# Design review: a helical minibinder against a DUF2249 protein

This site asks a binder to cover a nonpolar surface of leucine, methionine, alanine and proline while accommodating the charged side chains around it. The target is a DUF2249 domain-containing protein from Colwelliaceae, and the binder is a 63-residue miniprotein that meets it with two helices and a short tail. All structures and binding effects here are computed estimates that still need testing by experiment.

Target sequence: MQQVDLNVSELEPPEPMTKVLTALAQLQPWQYLKVFHRREPFPLYEKLAQAGWAYQCQRIKENQFNIYIYRQTDHDKFRQQLSQHLNQKYSDL

Starting binder: SLSKKEKIELRIKGLRKKAKALKKAAKKAARENPENAEAIRARAKEVLALIKIHIDLLKNGEY

Each trial applies one or more swaps to the working design, meaning the best binder so far, and is compared with it. Swaps always refer to binder residues.

## The proline edge and the leucine patch

Trial 1 makes I8L in the first helix, where isoleucine rests against target P14. The variant ranks worse and is dropped. Leucine finds no lasting contact, binder R11 shifts from target T18 to T22, and binder A49 reaches target A51, while contacts with target L48 and P43 are lost. Moving the side chain's branch point seems enough to disturb the fit well beyond the swap.

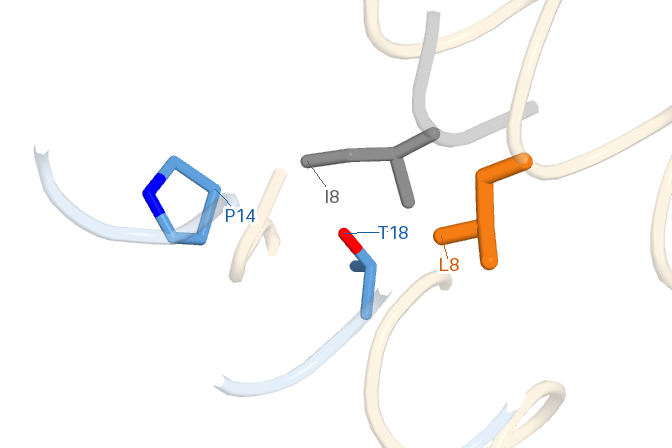
I8L is shown near target P14 and T18, with the old side chain gray, the new one orange and target residues blue. In every panel, a dashed line is a polar contact in that particular model; only those that persist from model to model count as bonds in the text.

Trial 2 tries I53Q in the second helix, replacing an isoleucine nestled among target L21, K47 and L48. It scores far below the working design. No reliable bound arrangement emerges, plausibly because an amide would have to shed water to sit among leucine side chains that offer no hydrogen bonds in return.

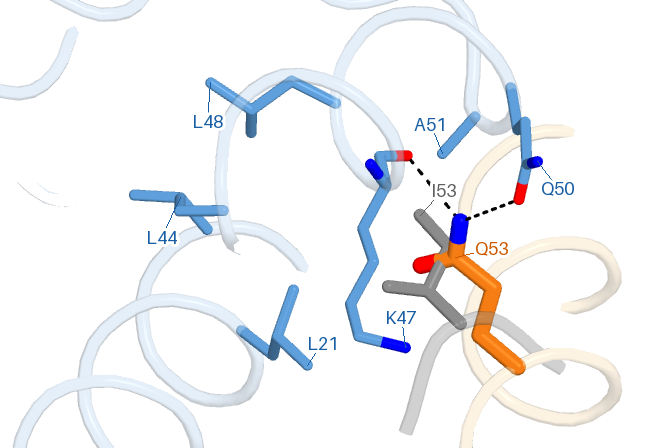
I53Q is shown among target L21, L44, K47 and L48.

Trial 3 combines K4E/A30V/E35Q. Binder K4 lies against target P14 and hydrogen-bonds to the backbone of target P13, whereas the other two positions have no consistent contact. The combination ranks worse, and none of its new residues engages the target. Glutamate cannot donate a hydrogen bond as lysine does, which may contribute, but the swaps are not separated.

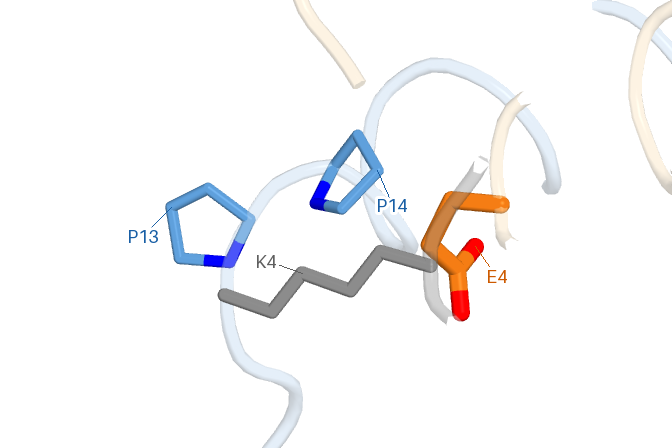
K4E is shown beside target P13 and P14.

Trial 4, I53Y/E62M/Y63F, changes the isoleucine at the leucine patch along with the tail, where binder E62 touches target P43 and binder Y63 covers target P14 and M17. The result ranks far worse. The complex is too uncertain for contacts to be read. Tyrosine may be too bulky for position 53, although the tail swaps could also be responsible.

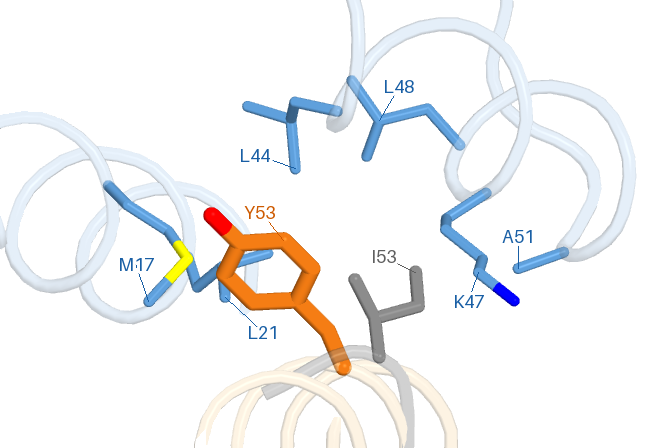
I53Y is overlaid on the earlier design's pose near target L21, L44, K47 and L48.

Trial 5 introduces L50K where leucine fits against target L24, A25 and W53. This scores far below the working design, and the binder has no dependable placement. The likely cost is putting a charge into a nonpolar hollow.

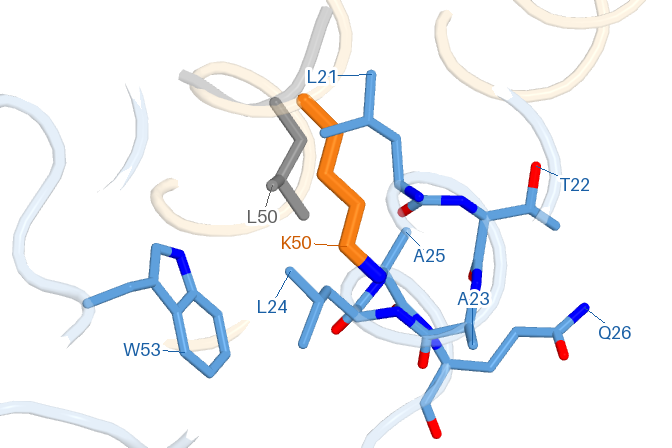
L50K is overlaid on the earlier design's pose near target L24, A25 and W53.

Trial 6 makes I8F/R11M/L50M. Besides that same leucine, it replaces the isoleucine on target P14 and an arginine that touches target T18 close to the like charge of target K19. The ranking is essentially unchanged, so the starting design stays. Binder F8 spans target P14 and T18, binder M11 keeps target T18, and binder M50 retains the leucine's partners while adding target L21. Flexible, nonpolar methionine appears acceptable in this combination, but the added contacts bring no net gain.

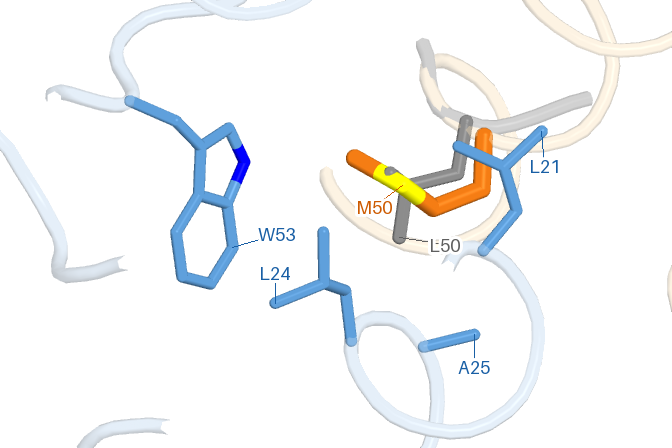
L50M is shown against target L21, L24, A25 and W53.

## Polar positions along the second helix

Trial 7, D56M, replaces an aspartate that forms a salt bridge with target K47. The variant ranks far worse. No trustworthy complex is predicted, which suggests that the charge pair, or at least a polar residue at this rim, helps position the starting binder.

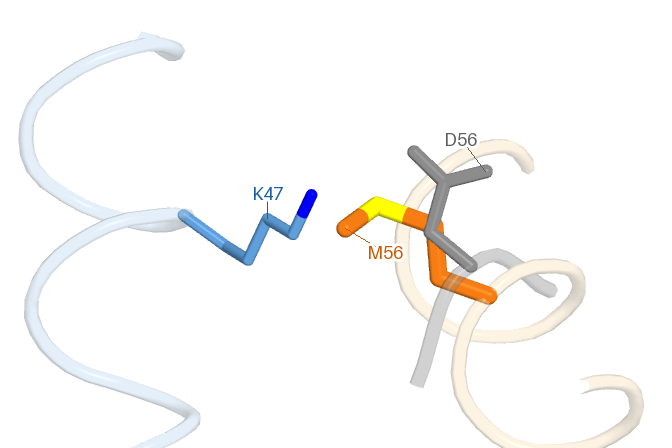
D56M is overlaid on the earlier design's pose beside target K47.

In trial 8, H54D replaces a histidine lying across target T18 and L21. It scores below the working design. Aspartate only grazes target L21, binder R11 moves onto that leucine, and binder Y63 leaves target P14. The short, charged side chain probably cannot fill the space the ring occupied.

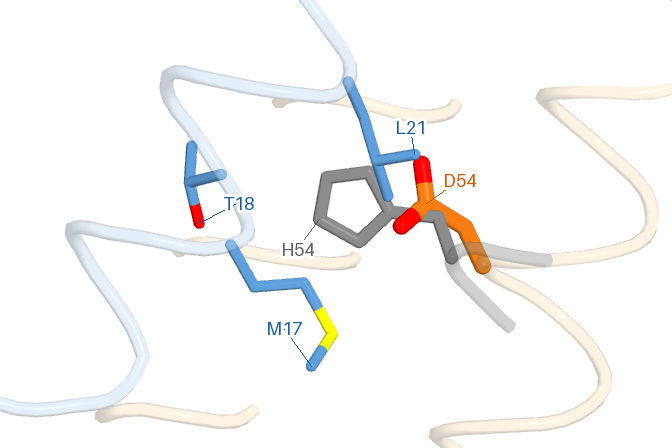
H54D is shown near target M17, T18 and L21.

Trial 9 makes K52S at a position with no persistent target contact. It ranks better and becomes the working design. Serine does not engage the target either, and the only contact gained is distant packing between binder K4 and target P13. The contacts do not explain the improvement.

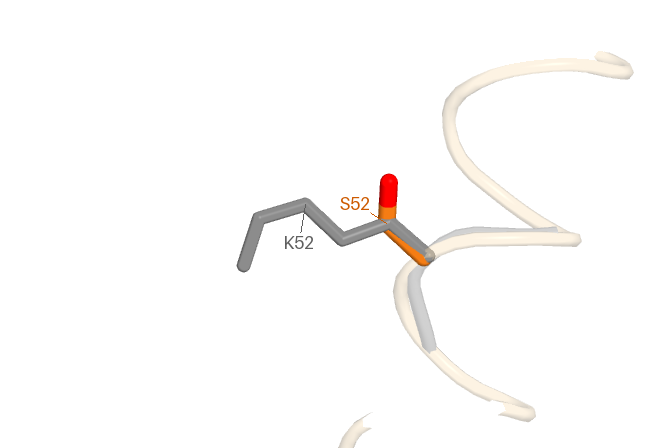
K52S is shown with no target residue close enough to draw.

Trial 10 applies K4S/R43K/E46F. In the working design, binder K4 rests on target P13 and P14, and binder E46 forms a salt bridge with target R71. Binder R43, though close to that same positive charge, hydrogen-bonds to the backbone of target A25 and L27. These swaps score far below the working design and leave the binding geometry unresolved. Losing both the charge pair and arginine's forked hydrogen-bonding group could loosen this end of the interface, but no single swap can be blamed.

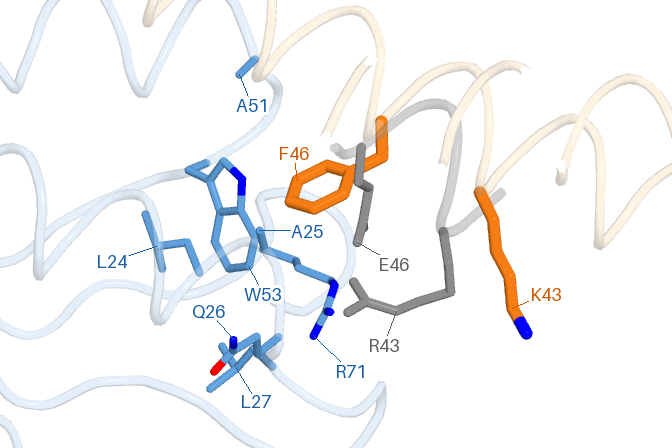
E46F and R43K are shown near target A25, L27, W53 and R71.

## The helical scaffold and its contact face

Trial 11 brings L22A/A39K/A49P. Binder L22 and A39 make no regular contact with the target, and binder A49 just brushes target A51. The variant scores above the working design, so all three swaps are carried forward alongside K52S.

Proline still only brushes target A51, and the other new residues remain out of contact. Elsewhere, binder R11 and H54 gain hydrogen bonds to target T18, that arginine is no longer near target K19, and binder L57 settles against target L44. Binder K4 loses its packing on the target prolines, so that contact seems dispensable here. Proline often bends a helix and a smaller residue can alter helix packing, so the binder may seat differently, though the responsible swap is unknown.

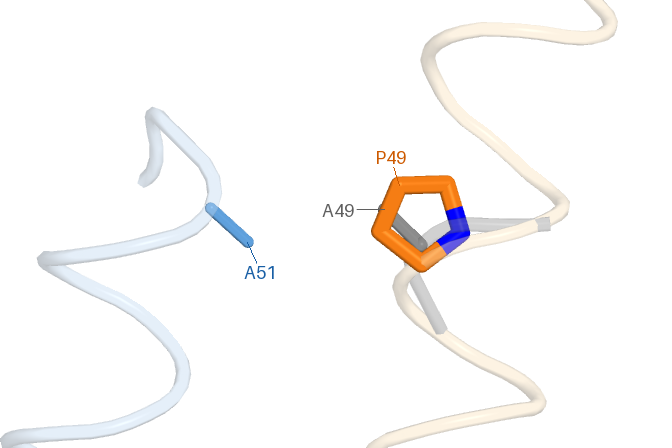
A49P is shown beside target A51.

Trial 12 tests K18F/H54E/E62W. Binder K18 has no stable partner on the target, binder H54 contacts target T18 and L21, and binder E62 touches target P43. The variant ranks about level and is not adopted. Glutamate preserves the histidine's packing and hydrogen bond, tryptophan stays on target P43, and phenylalanine makes no steady contact. Binder R11 loses its hydrogen bond to target T18 and a salt bridge to target E15. Glutamate's extra length may give it the reach that aspartate lacked, although the backgrounds differ.

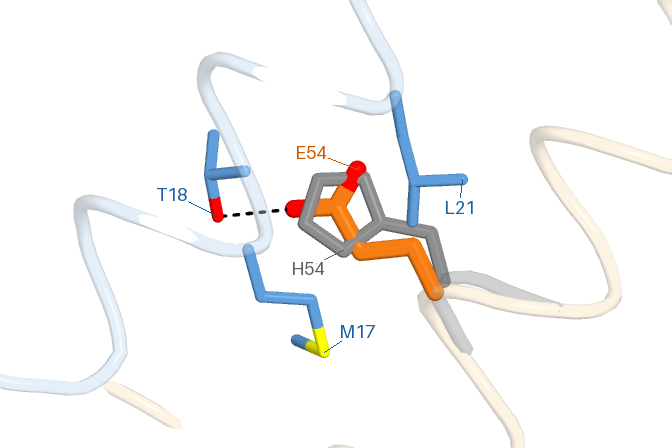
H54E is shown with target M17, T18 and L21.

Trial 13 makes E35Q alone, at a loop position that does not engage the target. The ranking hardly moves, and the working design stands. Glutamine also stays out of contact, hinting that the decline in trial 3 came from the other swaps.

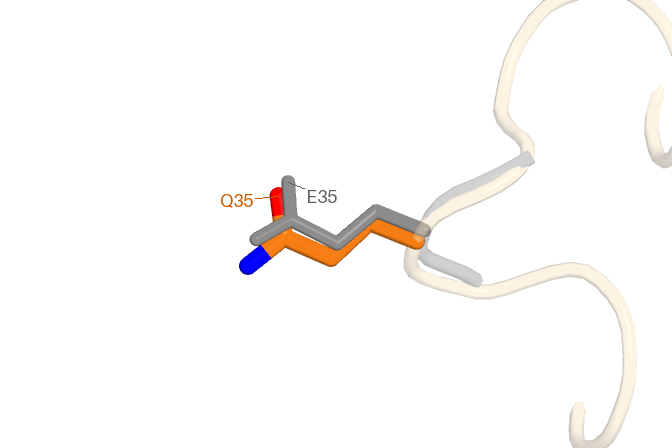
E35Q is shown with no target residue within drawing distance.

Trial 14 combines H54L/D56T/L58H. Binder H54 hydrogen-bonds to target T18, binder D56 now only skims target K47, and binder L58 covers target P14 and M17. This set ranks far worse. Leucine meets target M17, T18 and L21 without the hydrogen bond, threonine touches target K47, and histidine keeps only target P14. Binder E62 gains a salt bridge to target K47, but binder I8 loses its packing and binder R11 its polar contacts. Leaving target T18 without these hydrogen bonds and target M17 without binder L58 may both be costly.

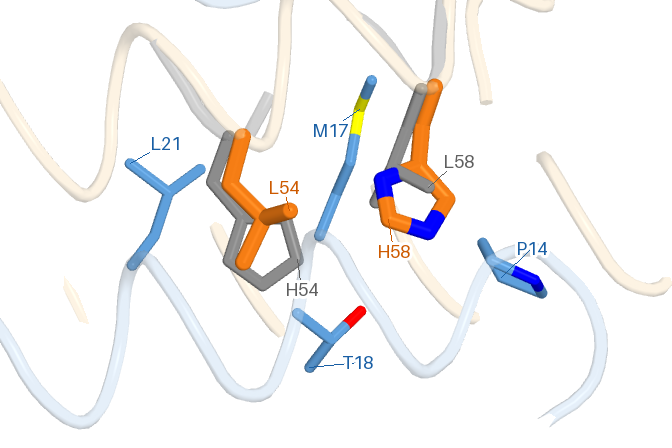
H54L and L58H are shown near target P14, M17, T18 and L21.

Trial 15, L50F/I53L/L57F, changes the two residues on the target's leucine patch along with binder L57, which sits among target M17, P43, L44 and K47. It scores far below the working design. Binder F50 adds target L48, binder L53 loses it, and binder F57 turns toward target P14 and M17. Binder I8 loses its packing, and the hydrogen bonds from binder R11 to target T18 and binder R43 to target A25 disappear. Since every swap stays nonpolar, shape is the likely problem.

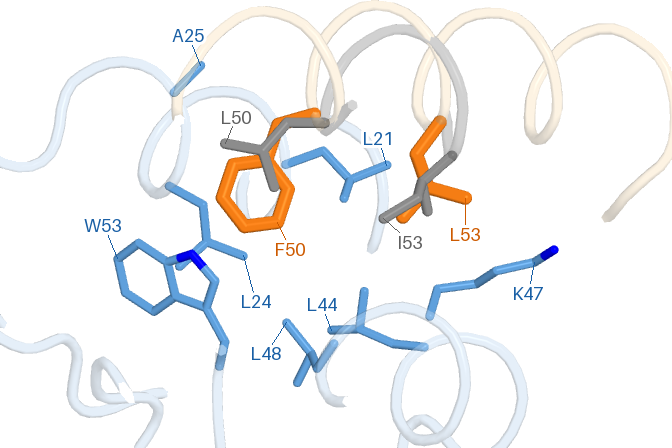
L50F and I53L are shown among target L21, L24, K47, L48 and W53.

Trial 16 makes A25V/H54E/E62W. Binder A25 has no regular target contact, while the histidine lies on target T18 and L21 and the glutamate on target P43. It scores about even with the working design, which is retained. Binder E54 and W62 again keep those contacts, valine adds none, and binder I8 slips off target P14. The repeat suggests that H54E/E62W is tolerated without clear benefit.

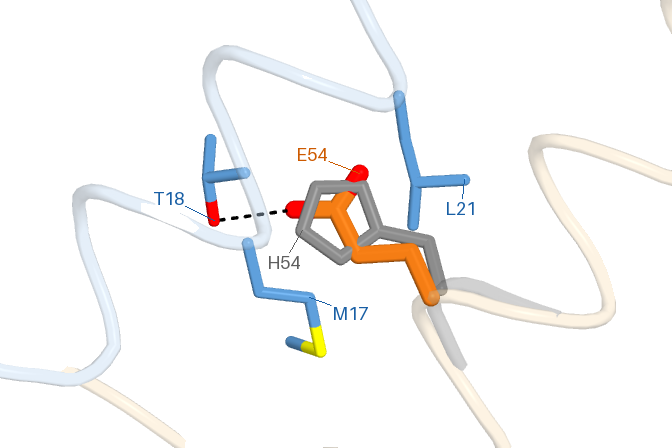
H54E is shown facing target M17, T18 and L21.

## The whole interface

The best design is the one from trial 11, carrying L22A/A39K/A49P/K52S. It ranks far better than the start and has a confidently predicted interface, although none of its swaps makes a substantial target contact.

Final binder: SLSKKEKIELRIKGLRKKAKAAKKAAKKAARENPENAEKIRARAKEVLPLISIHIDLLKNGEY

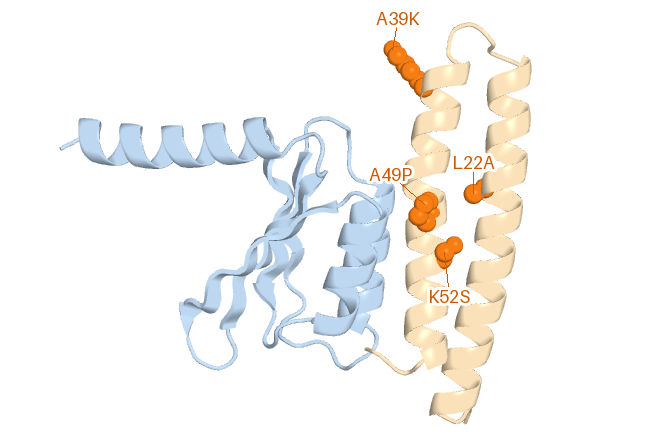
The final complex is shown with the target pale blue, the binder pale orange and side chains that differ from the start as orange spheres.

The predictions favor a closely fitted aliphatic stripe along the second helix. Binder L50 lies on target L24, A25 and W53, binder I53 on target L21, K47 and L48, and binder L57 and L58 around target M17. Binder I8 and Y63 extend this cover over target P14.

Around the stripe, they favor matched polar groups: binder R11 with target E15 and T18, binder R43 with the backbone of target A25 and L27, binder E46 with target R71, and binder D56 near target K47. Binder position 54 appears to need both reach and a hydrogen bond to target T18, which histidine or glutamate can supply.

The predictions argue against lysine at binder position 50, glutamine at 53, aspartate at 54, methionine at 56 and leucine at 8. Aromatic residues in the stripe also look risky, though they were tried only in combinations. The favored approach is to preserve the contact face and vary the scaffold beside and behind it.